Antibody Fv variants against a bacterial L7Ae family protein

The target is a bacterial protein annotated as a member of the ribosomal protein L7Ae family, possibly a single domain of it. The site covers a helical stretch, a short strand and nearby loops, including the chain's C-terminal tail.

Target sequence: MSKGKHIPLRTCIGCGEKKPKRELLRIVRTEDNSISYDPKGKASGRGTYICPKKECLELAIKKKAFSYALKCEISRESLERLKEELEKEITRRGEMVV

Starting Fv: VH: QVQLVQSGAEVKKPGASVKVSCKASGYTFTSNYINWMRQAPGQGLEWMGWINTGSDDTTYADKFQGRVTFTLDTSISTAYMELSRLRSDDTAVYYCARDNGLSVYPFLVKWGQGTLVTVSS VL: DVVMTQSPLSLPVTLGQPASISCRSSQSLVGIDGIDFLHWYLQKPGQSPQLLIYLEDIRAWGVPDRFSGSGSGTDFTLKISRVEAEDVGVYYCMQTVGDKYTFGQGTKLEIK

Co-folded model of the target and the binder:
Amino acid sequence: MSKGKHIPLRTCIGCGEKKPKRELLRIVRTEDNSISYDPKGKASGRGTYICPKKECLELAIKKKAFSYALKCEISRESLERLKEELEKEITRRGEMVV
Amino acid sequence: QVQLVQSGAEVKKPGASVKVSCKASGYTFTSNYINWMRQAPGQGLEWMGWINTGSDDTTYADKFQGRVTFTLDTSISTAYMELSRLRSDDTAVYYCARDNGLSVYPFLVKWGQGTLVTVSS
Amino acid sequence: DVVMTQSPLSLPVTLGQPASISCRSSQSLVGIDGIDFLHWYLQKPGQSPQLLIYLEDIRAWGVPDRFSGSGSGTDFTLKISRVEAEDVGVYYCMQTVGDKYTFGQGTKLEIK
């Protein structure tokens, strides 16, 4: 059996950089087509990722990248709610004591 | 928190050189570009160039090519700008600034406090 | 080099009124993904510049929503819907579409 672990990489849909999955924020489309932040990374459904940076969130929104990556139309209300969830987590991580 | 702290004010004679330091803290120094700007008294901002802190690659504005050199000391998270053959019109406040760390979408997000360099005969 | 031209260079404004600053580039600022690489900075009196707007219309963290950016290609505008006393300073546009960056000349906003 392999002793080493492959570190799973994912692409940030904002900036396009590849990073270890654990360093990214996961967004998921669930069975009912709801779109939300998945803090544990375990929710069932199609997922996509961004860096925990305000700039990457704003790039993803400007590029309409969530709709493309999750293969669904996202209402303005759902996108605003998702943005608020992600901004809260980005702020929490950025305000942590250095 | 991200900080860029620059060296103190300098007074130089024409023909001399000046070396301004910019010490970074609160982030991974080698993950961002450092840009240098200057601002003559009462004038606008002027971009001098950038240095890639991960690779030492540099780009200088044409106006400063041949007179300016950017260097790094990554062991102390510090960038340097050296301007040679100083003239009186090089009197300015010199700023360092870091970019956002997004290599494909660059823009400046944090600036140092500025360093006044006065060149007088 | 890409030349960035701001107008007006001096902008006296009555407190509470809107303000508008124009920035025009000598070349298209459209870069990767069709995004305009045009940014706005404010330098308040005695301070270092601070980022206001990046990539044409995205407000930086903590910037009030009375600031907005618009435009495309070569013609860009910064708007302040209602000027406050803390908005006094010099506004600069900046391009990063190429590897050599340039600023506009600056627009000095003052309360009259």
């Amino acid at each position: 059996m392999s002793k080493g672990k492959h570190i799973p990489l994912r692409t940030c849909i904002g900036c396009g950089e590849k990073k270890p999955k654990r360093e990214l924020l996961r967004i998921v489309r669930t069975e009912d087509n709801s779109i939300s932040y998945d803090p544990k990374g375990k929710a069932s459904g199609r997922g996509t990722y961004i860096c925990p940076k305000k700039e990457c969130l704003e790039l993803a929104i400007k590029k309409k990248a969530f709709s493309y990556a999750l293969k669904c139309e996202i209402s303005r209300e759902s996108l605003e709610r998702l943005k608020e969830e992600l901004e809260k987590e980005i702020t929490r991580r950025g305000e942590m004591v250095v | 928190q991200v900080q860029l702290v620059q060296s103190g004010a300098e007074v130089k004679k024409p023909g001399a050189s000046v070396k301004v330091s910019c010490k970074a803290s609160g982030y991974t120094f080698t993950s961002n570009y450092i840009n240098w700007m200057r601002q003559a008294p009462g004038q606008g901002l002027e971009w001098m160039g950038w240095i890639n802190t991960g690779s030492d690659d540099t780009t200088y504005a044409d106006k400063f090519q041949g007179r300016v050199t950017f260097t790094l000391d990554t062991s102390i998270s510090t960038a340097y700008m050296e301007l040679s053959r100083l003239r009186s019109d090089d009197t300015a406040v010199y700023y360092c600034a870091r970019d956002n760390g997004l290599s494909v979408y660059p823009f400046l997000v944090k600036w140092g406090q500025g360093t006044l360099v006065t060149v007088s005969s | 080099d890409v030349v960035m031209t701001q107008s007006p260079l001096s902008l006296p404004v009555t407190l509470g009124q809107p303000a508008s600053i124009s920035c025009r580039s000598s070349q298209s600022l459209v870069g990767i993904d069709g995004i305009d690489f045009l940014h706005w900075y404010l330098q308040k009196p005695g301070q270092s510049p601070q980022l206001l707007i990046y990539l044409e219309d995205i407000r930086a963290w903590g910037v009030p929503d009375r600031f907005s950016g618009s435009g495309s290609g070569t013609d860009f505008t910064l708007k302040i819907s209602r000027v406050e006393a803390e908005d006094v300073g010099v506004y600069y546009c900046m391009q990063t579409v190429g590897d050599k960056y340039t600023f506009g000349q600056g627009t000095k906003l003052e309360i009259k």

Binder residues carry H: for the heavy chain or L: for the light chain, and target residues have no prefix. Numbering runs sequentially along each chain rather than by an antibody scheme. All structures and effects on binding are computed from a model's assessment of the interface, not measured. Each design is built on the template, the best sequence so far, and compared with it.

1. L:Y54G + L:D57L removes a framework aromatic ring and a CDR-L2 acid. The starting Fv has no reliable pose, so neither has known contacts. Predicted binding is weaker. The variant cannot be placed reliably either, which leaves the result unexplained.

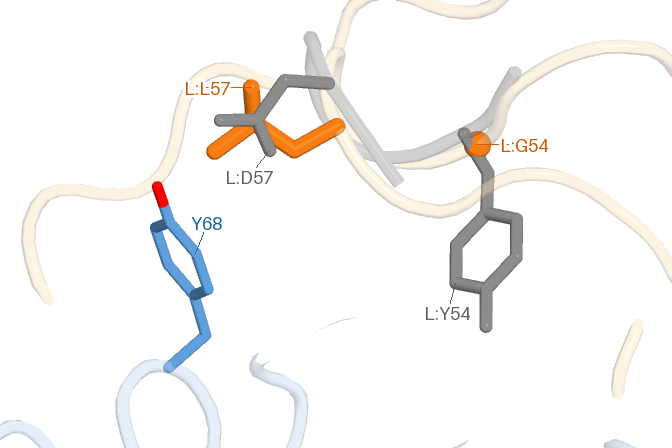
L:Y54G + L:D57L near Tyr68, with the old binder laid onto the new pose, old side chains in gray, new ones in orange and the target in blue. Dashes in these pictures mark polar contacts in a single prediction; the text follows the consensus of the predictions, so the two can differ.

2. H:V104R replaces a small hydrophobic CDR-H3 residue, its contacts likewise unknown, with a long cation. Predicted binding is far stronger, and this becomes the template. The Fv now takes a defined pose, although H:Arg104 only grazes Cys15 and Gly16. Attraction to nearby Glu17 may help, but such light contact does not explain so large a gain.

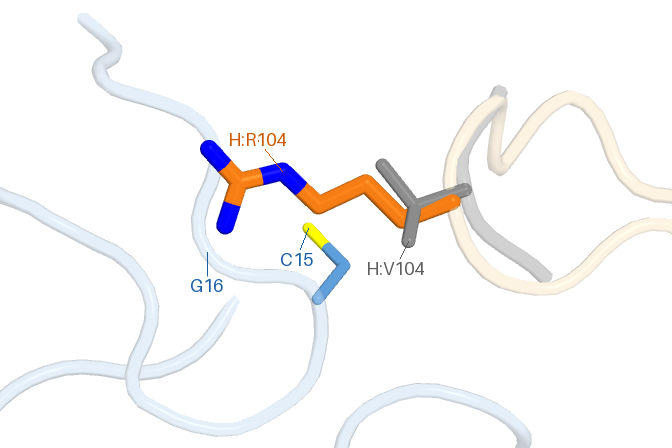
H:V104R beside Cys15 and Gly16.

3. L:Y54H + L:L55D changes a tyrosine resting against Glu55 and a CDR-L2 leucine that contacts Leu59 and makes a backbone hydrogen bond to Lys62. The design comes out far behind in the prediction and has no dependable pose. A carboxylate facing hydrophobic Leu59 is a plausible cost, though the histidine may contribute.

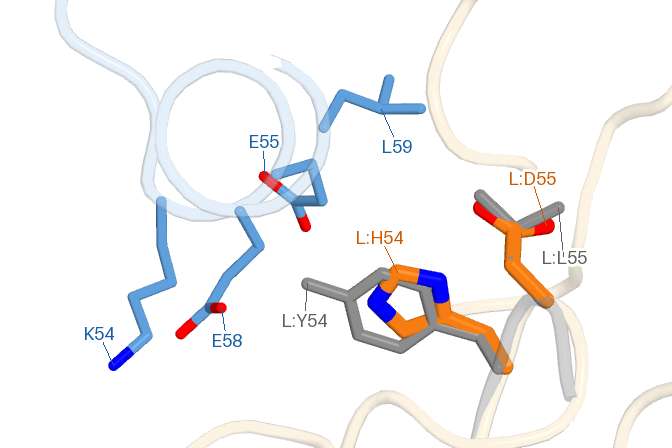
L:Y54H + L:L55D laid onto the template's pose, with Lys54, Glu55, Glu58 and Leu59.

4. H:R104N + L:W61I replaces the arginine beside Cys15 and Gly16 and a CDR-L2 tryptophan lying against Lys54. Predicted affinity is lower. H:Asn104 hydrogen-bonds to the Cys15 backbone and H:Ser103 gains a backbone hydrogen bond to Glu17, while L:Ile61 finds no lasting partner. The new bonds apparently do not make up for losing the charge, the ring or both.

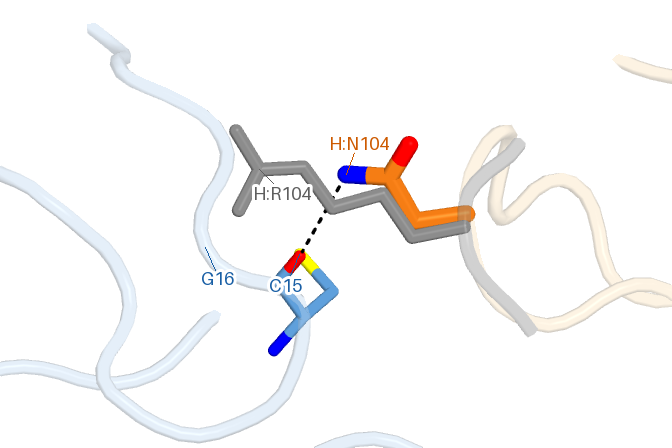
H:R104N beside Cys15 and Gly16.

5. L:I35D + L:Y54R puts charges in place of the CDR-L1 isoleucine against Lys62 and Lys63 and the tyrosine against Glu55. Predicted binding is much weaker, and the pose becomes uncertain. Both charges look complementary to their neighbors, but these positions may depend on nonpolar contact with the carbon stems of the lysines and glutamate.

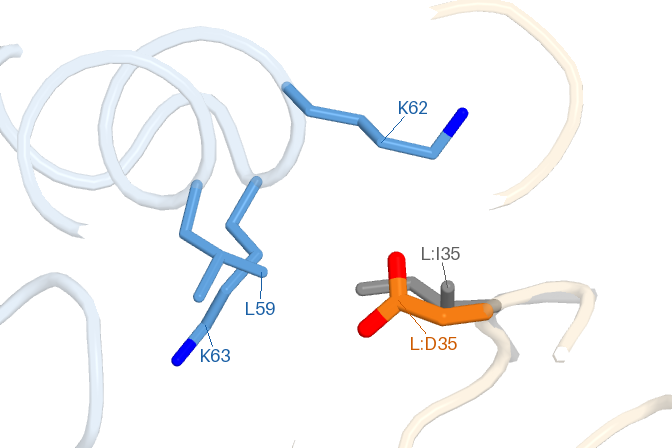
L:I35D laid onto the template's pose, with Leu59, Lys62 and Lys63.

6. H:R104G + H:V109E alters two CDR-H3 residues in light contact, the arginine with Cys15 and Gly16 and the valine with Glu55. The pair falls far behind in the prediction, with no settled pose. Glycine may loosen the loop, and the new acid may repel Glu55.

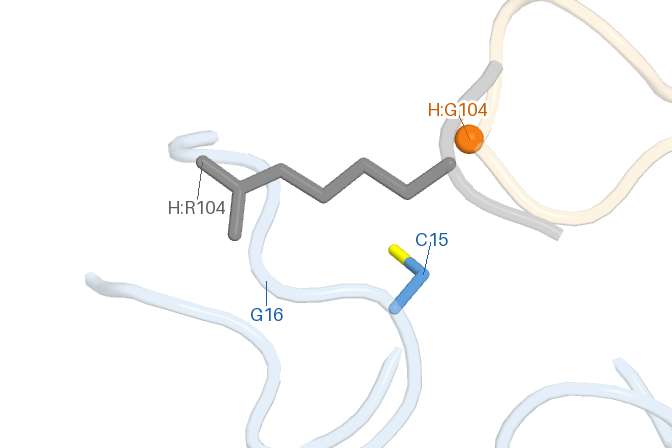
H:R104G laid onto the template's pose, with Cys15 and Gly16.

7. H:R104Q + H:V109R moves the positive charge from the position by Cys15 and Gly16 to the one by Glu55. Predicted affinity is lower. H:Arg109 forms a salt bridge with Glu55, lies against Val97 and hydrogen-bonds to its backbone. H:Gln104 only brushes Cys15, and H:Asn100 loses its backbone hydrogen bond to Lys53. The added contacts may come at the expense of the loop's fit elsewhere.

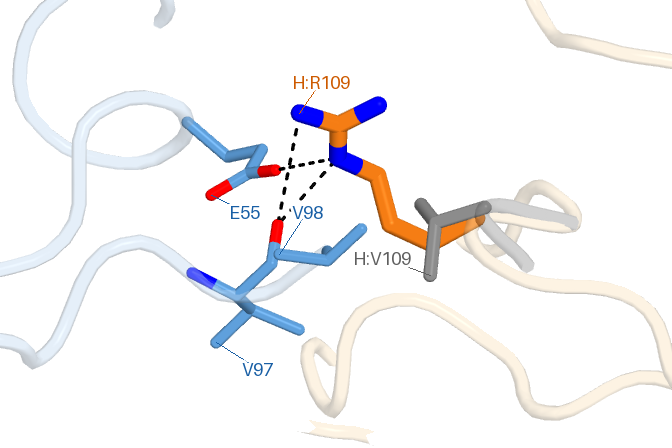
H:V109R with Glu55, Val97 and Val98.

8. L:D33W swaps a CDR-L1 aspartate, which lies against Lys63 and forms a salt bridge with it, for a bulky aromatic. Predicted binding is far weaker, and the Fv is no longer placed reliably. This single swap suggests that the position needs the negative charge, a small side chain or both.

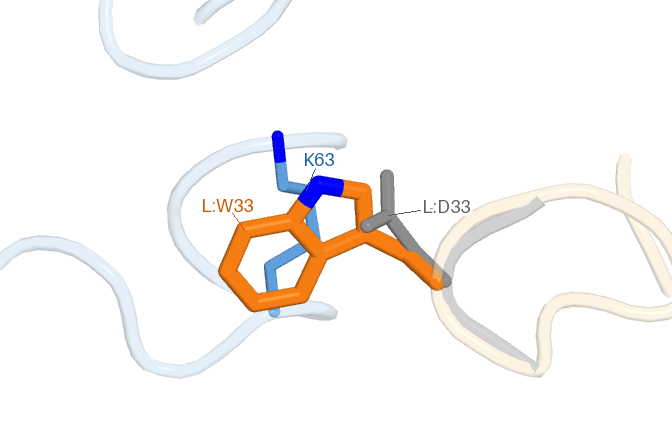
L:D33W beside Lys63.

9. H:N100D + H:F107Y makes two modest CDR-H3 changes, where asparagine has a backbone hydrogen bond to Lys53 and phenylalanine rests on Glu55. The design comes out far behind in the prediction, its pose unresolved. An acid near Glu55 could be unfavorable, or the added hydroxyl could lack room. The pair does not separate these possibilities.

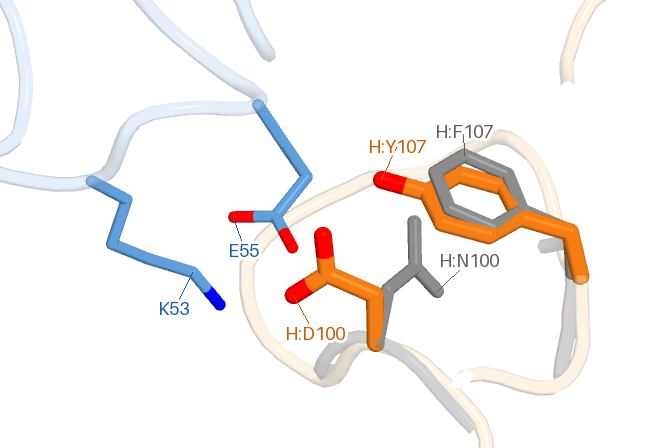
H:N100D + H:F107Y laid onto the template's pose, with Lys53 and Glu55.

10. L:W61L shrinks the tryptophan that contacts Lys54. Predicted affinity is about unchanged, and the template stays. L:Leu61 makes no persistent contact, so the ring seems dispensable here. This points toward H:R104N as the cost in design 4, although leucine and isoleucine need not behave alike.

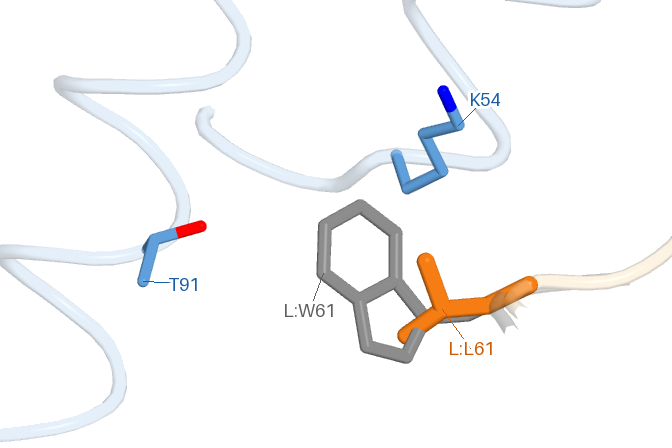
L:W61L with Lys54 and Thr91.

11. H:R104I + H:F107N makes the position by Cys15 and Gly16 hydrophobic and replaces the ring on Glu55 with a small amide. Predicted binding is much weaker, and no trustworthy pose emerges. Loss of the arginine, the aromatic surface or both probably unsettles CDR-H3.

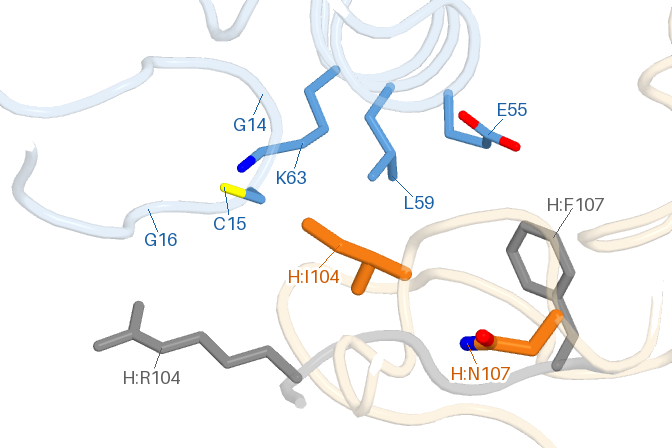
H:R104I + H:F107N laid onto the template's pose, with Cys15, Gly16, Glu55 and Leu59.

12. L:E56Y + L:D57S replaces two CDR-L2 acids, each in a salt bridge with Lys62. Predicted affinity is far lower. L:Tyr56 scarcely reaches Lys62, L:Ser57 hydrogen-bonds to it, and L:Leu55 loses its backbone bond to it. Neutral contacts appear to be a poor substitute when both charges around this lysine go.

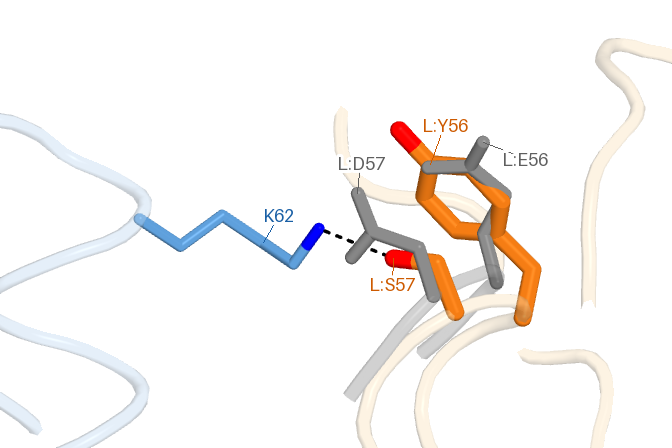
L:E56Y + L:D57S around Lys62.

13. H:G101E + H:Y105E adds two acids to CDR-H3. The glycine grazes Lys53, while the tyrosine covers Cys15 and Leu59 and hydrogen-bonds to Lys63. The prediction puts this design far behind, without a defined pose. Despite the nearby lysines, a charge on the Cys15 and Leu59 patch is probably costly, and the loop may also need glycine's flexibility.

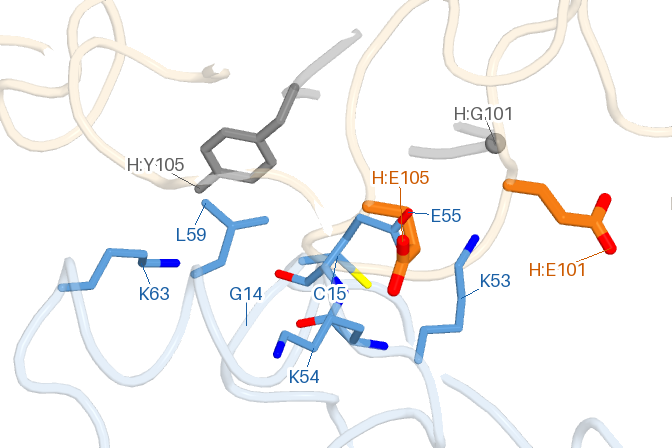
H:G101E + H:Y105E laid onto the template's pose, with Cys15, Lys53, Leu59 and Lys63.

14. L:I58N exchanges a CDR-L2 isoleucine nestled against Glu58 and Lys62 for a polar residue of similar size. Predicted binding is far weaker, and the placement turns unreliable. The likely loss is hydrophobic contact with the stems of these two charged side chains.

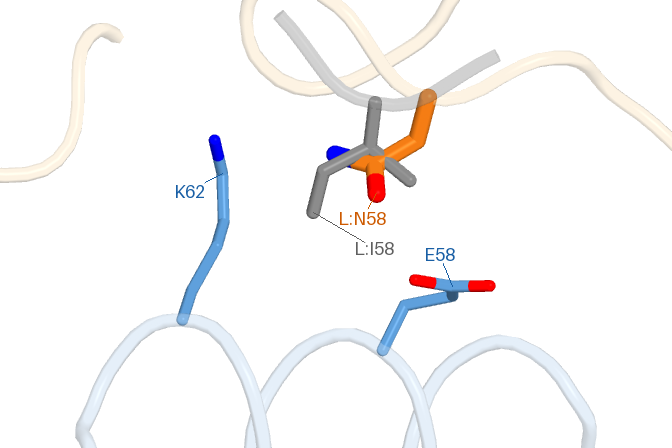
L:I58N with Glu58 and Lys62.

15. H:N32Y + H:S103P changes a CDR-H1 asparagine with no consistent contact and a CDR-H3 serine hydrogen-bonded to Glu17. The design comes out ahead in the prediction, and both swaps enter the template. H:Tyr32 hydrogen-bonds to Lys53, and H:Pro103 lightly touches Glu17. H:Arg104 gains a salt bridge with Glu17, and L:Trp61 now meets Met96. Tyrosine's reach, a loop stiffened by proline, or both could account for the gain.

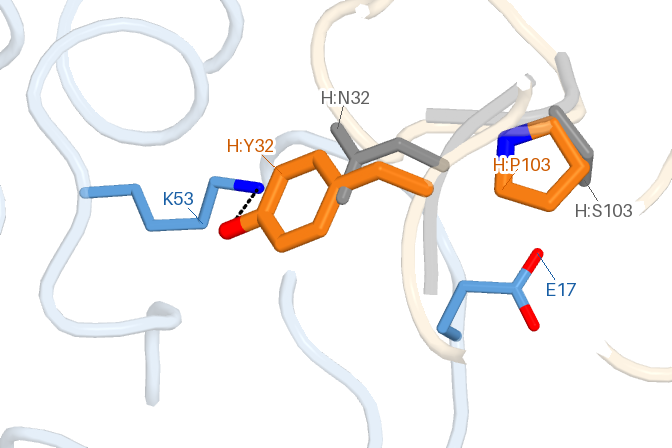
H:N32Y + H:S103P with Glu17 and Lys53.

16. H:L102Y enlarges a CDR-H3 leucine seated against Cys15 and Cys56. Predicted affinity is much lower, and the defined pose is lost. The space by the two cysteines is probably too tight for a long, rigid ring with a polar tip.

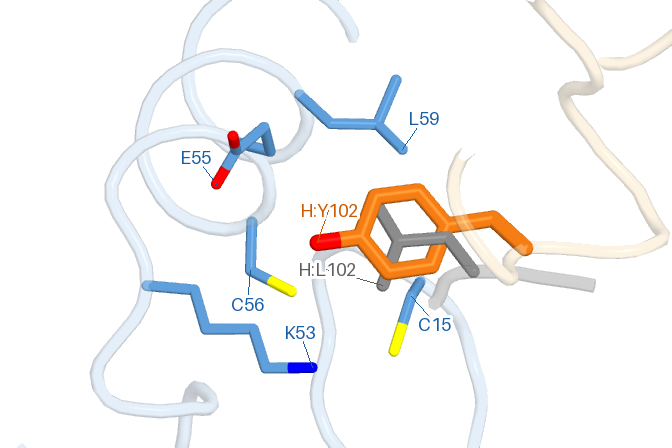
H:L102Y with Cys15, Lys53, Glu55, Cys56 and Leu59.

17. H:Y105F + L:D57S removes the hydroxyl that bonds to Lys63 from the ring on Cys15 and Leu59, along with one acid paired with Lys62. Predicted binding is about level, so the template stays. H:Phe105 keeps both nonpolar contacts, and L:Ser57 hydrogen-bonds to Lys62. H:Leu102 gains contact with Lys53 and L:Ile35 with Leu59, while L:Trp61 leaves Met96. Compared with design 12, this suggests that one acid at L:Glu56 can suffice, although the two swaps may offset each other.

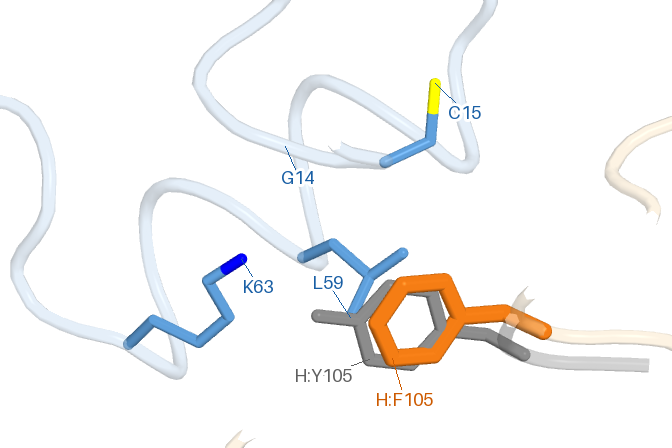
H:Y105F with Gly14, Cys15, Leu59 and Lys63.

18. H:Y33K + H:Y105F replaces a CDR-H1 tyrosine that has no regular target contact, and again trims the Lys63-bonded hydroxyl from the ring on Cys15 and Leu59. Predicted affinity is higher, and this becomes the template. H:Phe105 holds its nonpolar contacts, H:Leu102 adds Lys53, and H:Pro103 settles against Glu17, while H:Arg104 loses its salt bridge there. H:Lys33 has no stable partner, so the contacts do not clearly explain the gain. It may act indirectly on the shape of CDR-H3.

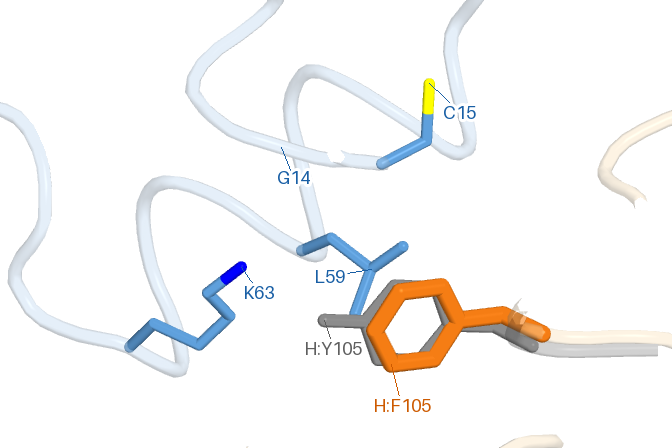
H:Y105F beside Gly14, Cys15, Leu59 and Lys63.

Design 18 is the best overall, with far stronger predicted binding than the start and a confidently modelled interface. It carries H:N32Y + H:Y33K + H:S103P + H:V104R + H:Y105F, and its light chain is unchanged.

Final Fv: VH: QVQLVQSGAEVKKPGASVKVSCKASGYTFTSYKINWMRQAPGQGLEWMGWINTGSDDTTYADKFQGRVTFTLDTSISTAYMELSRLRSDDTAVYYCARDNGLPRFPFLVKWGQGTLVTVSS VL: DVVMTQSPLSLPVTLGQPASISCRSSQSLVGIDGIDFLHWYLQKPGQSPQLLIYLEDIRAWGVPDRFSGSGSGTDFTLKISRVEAEDVGVYYCMQTVGDKYTFGQGTKLEIK

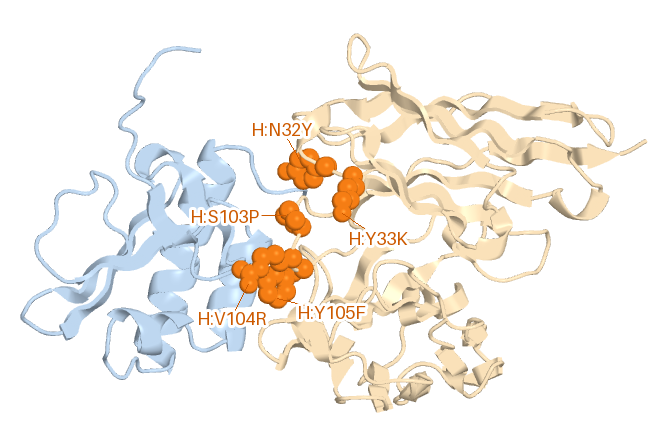
The final complex, with the target in pale blue, the binder in pale orange and side chains that differ from the start as orange spheres.

Against this target, the predictions favor a close-fitting, largely nonpolar CDR-H3: H:Leu102 on Cys15, Lys53 and Cys56, H:Pro103 on Glu17, an aromatic such as H:Phe105 on Cys15 and Leu59, and H:Phe107 on Glu55. H:Arg104, which ends up hydrogen-bonded to the Gly16 backbone, gives the only predicted gain traced to a single swap. H:Tyr32 and the backbone of H:Asn100 supply hydrogen bonds to Lys53.

From the light chain, the predictions favor acids for the lysines' charged tips, with L:Asp33 at Lys63 and L:Glu56, supported by L:Asp57, at Lys62. They also favor hydrophobic or aromatic side chains along the helix, as at L:Ile35, L:Tyr54, L:Leu55 and L:Ile58, whereas L:Trp61 appears replaceable by leucine. They disfavor bulky rings in place of H:Leu102 or L:Asp33, removal of both acids at Lys62, and polar or charged replacements for the main nonpolar contacts, even when an opposite charge lies nearby.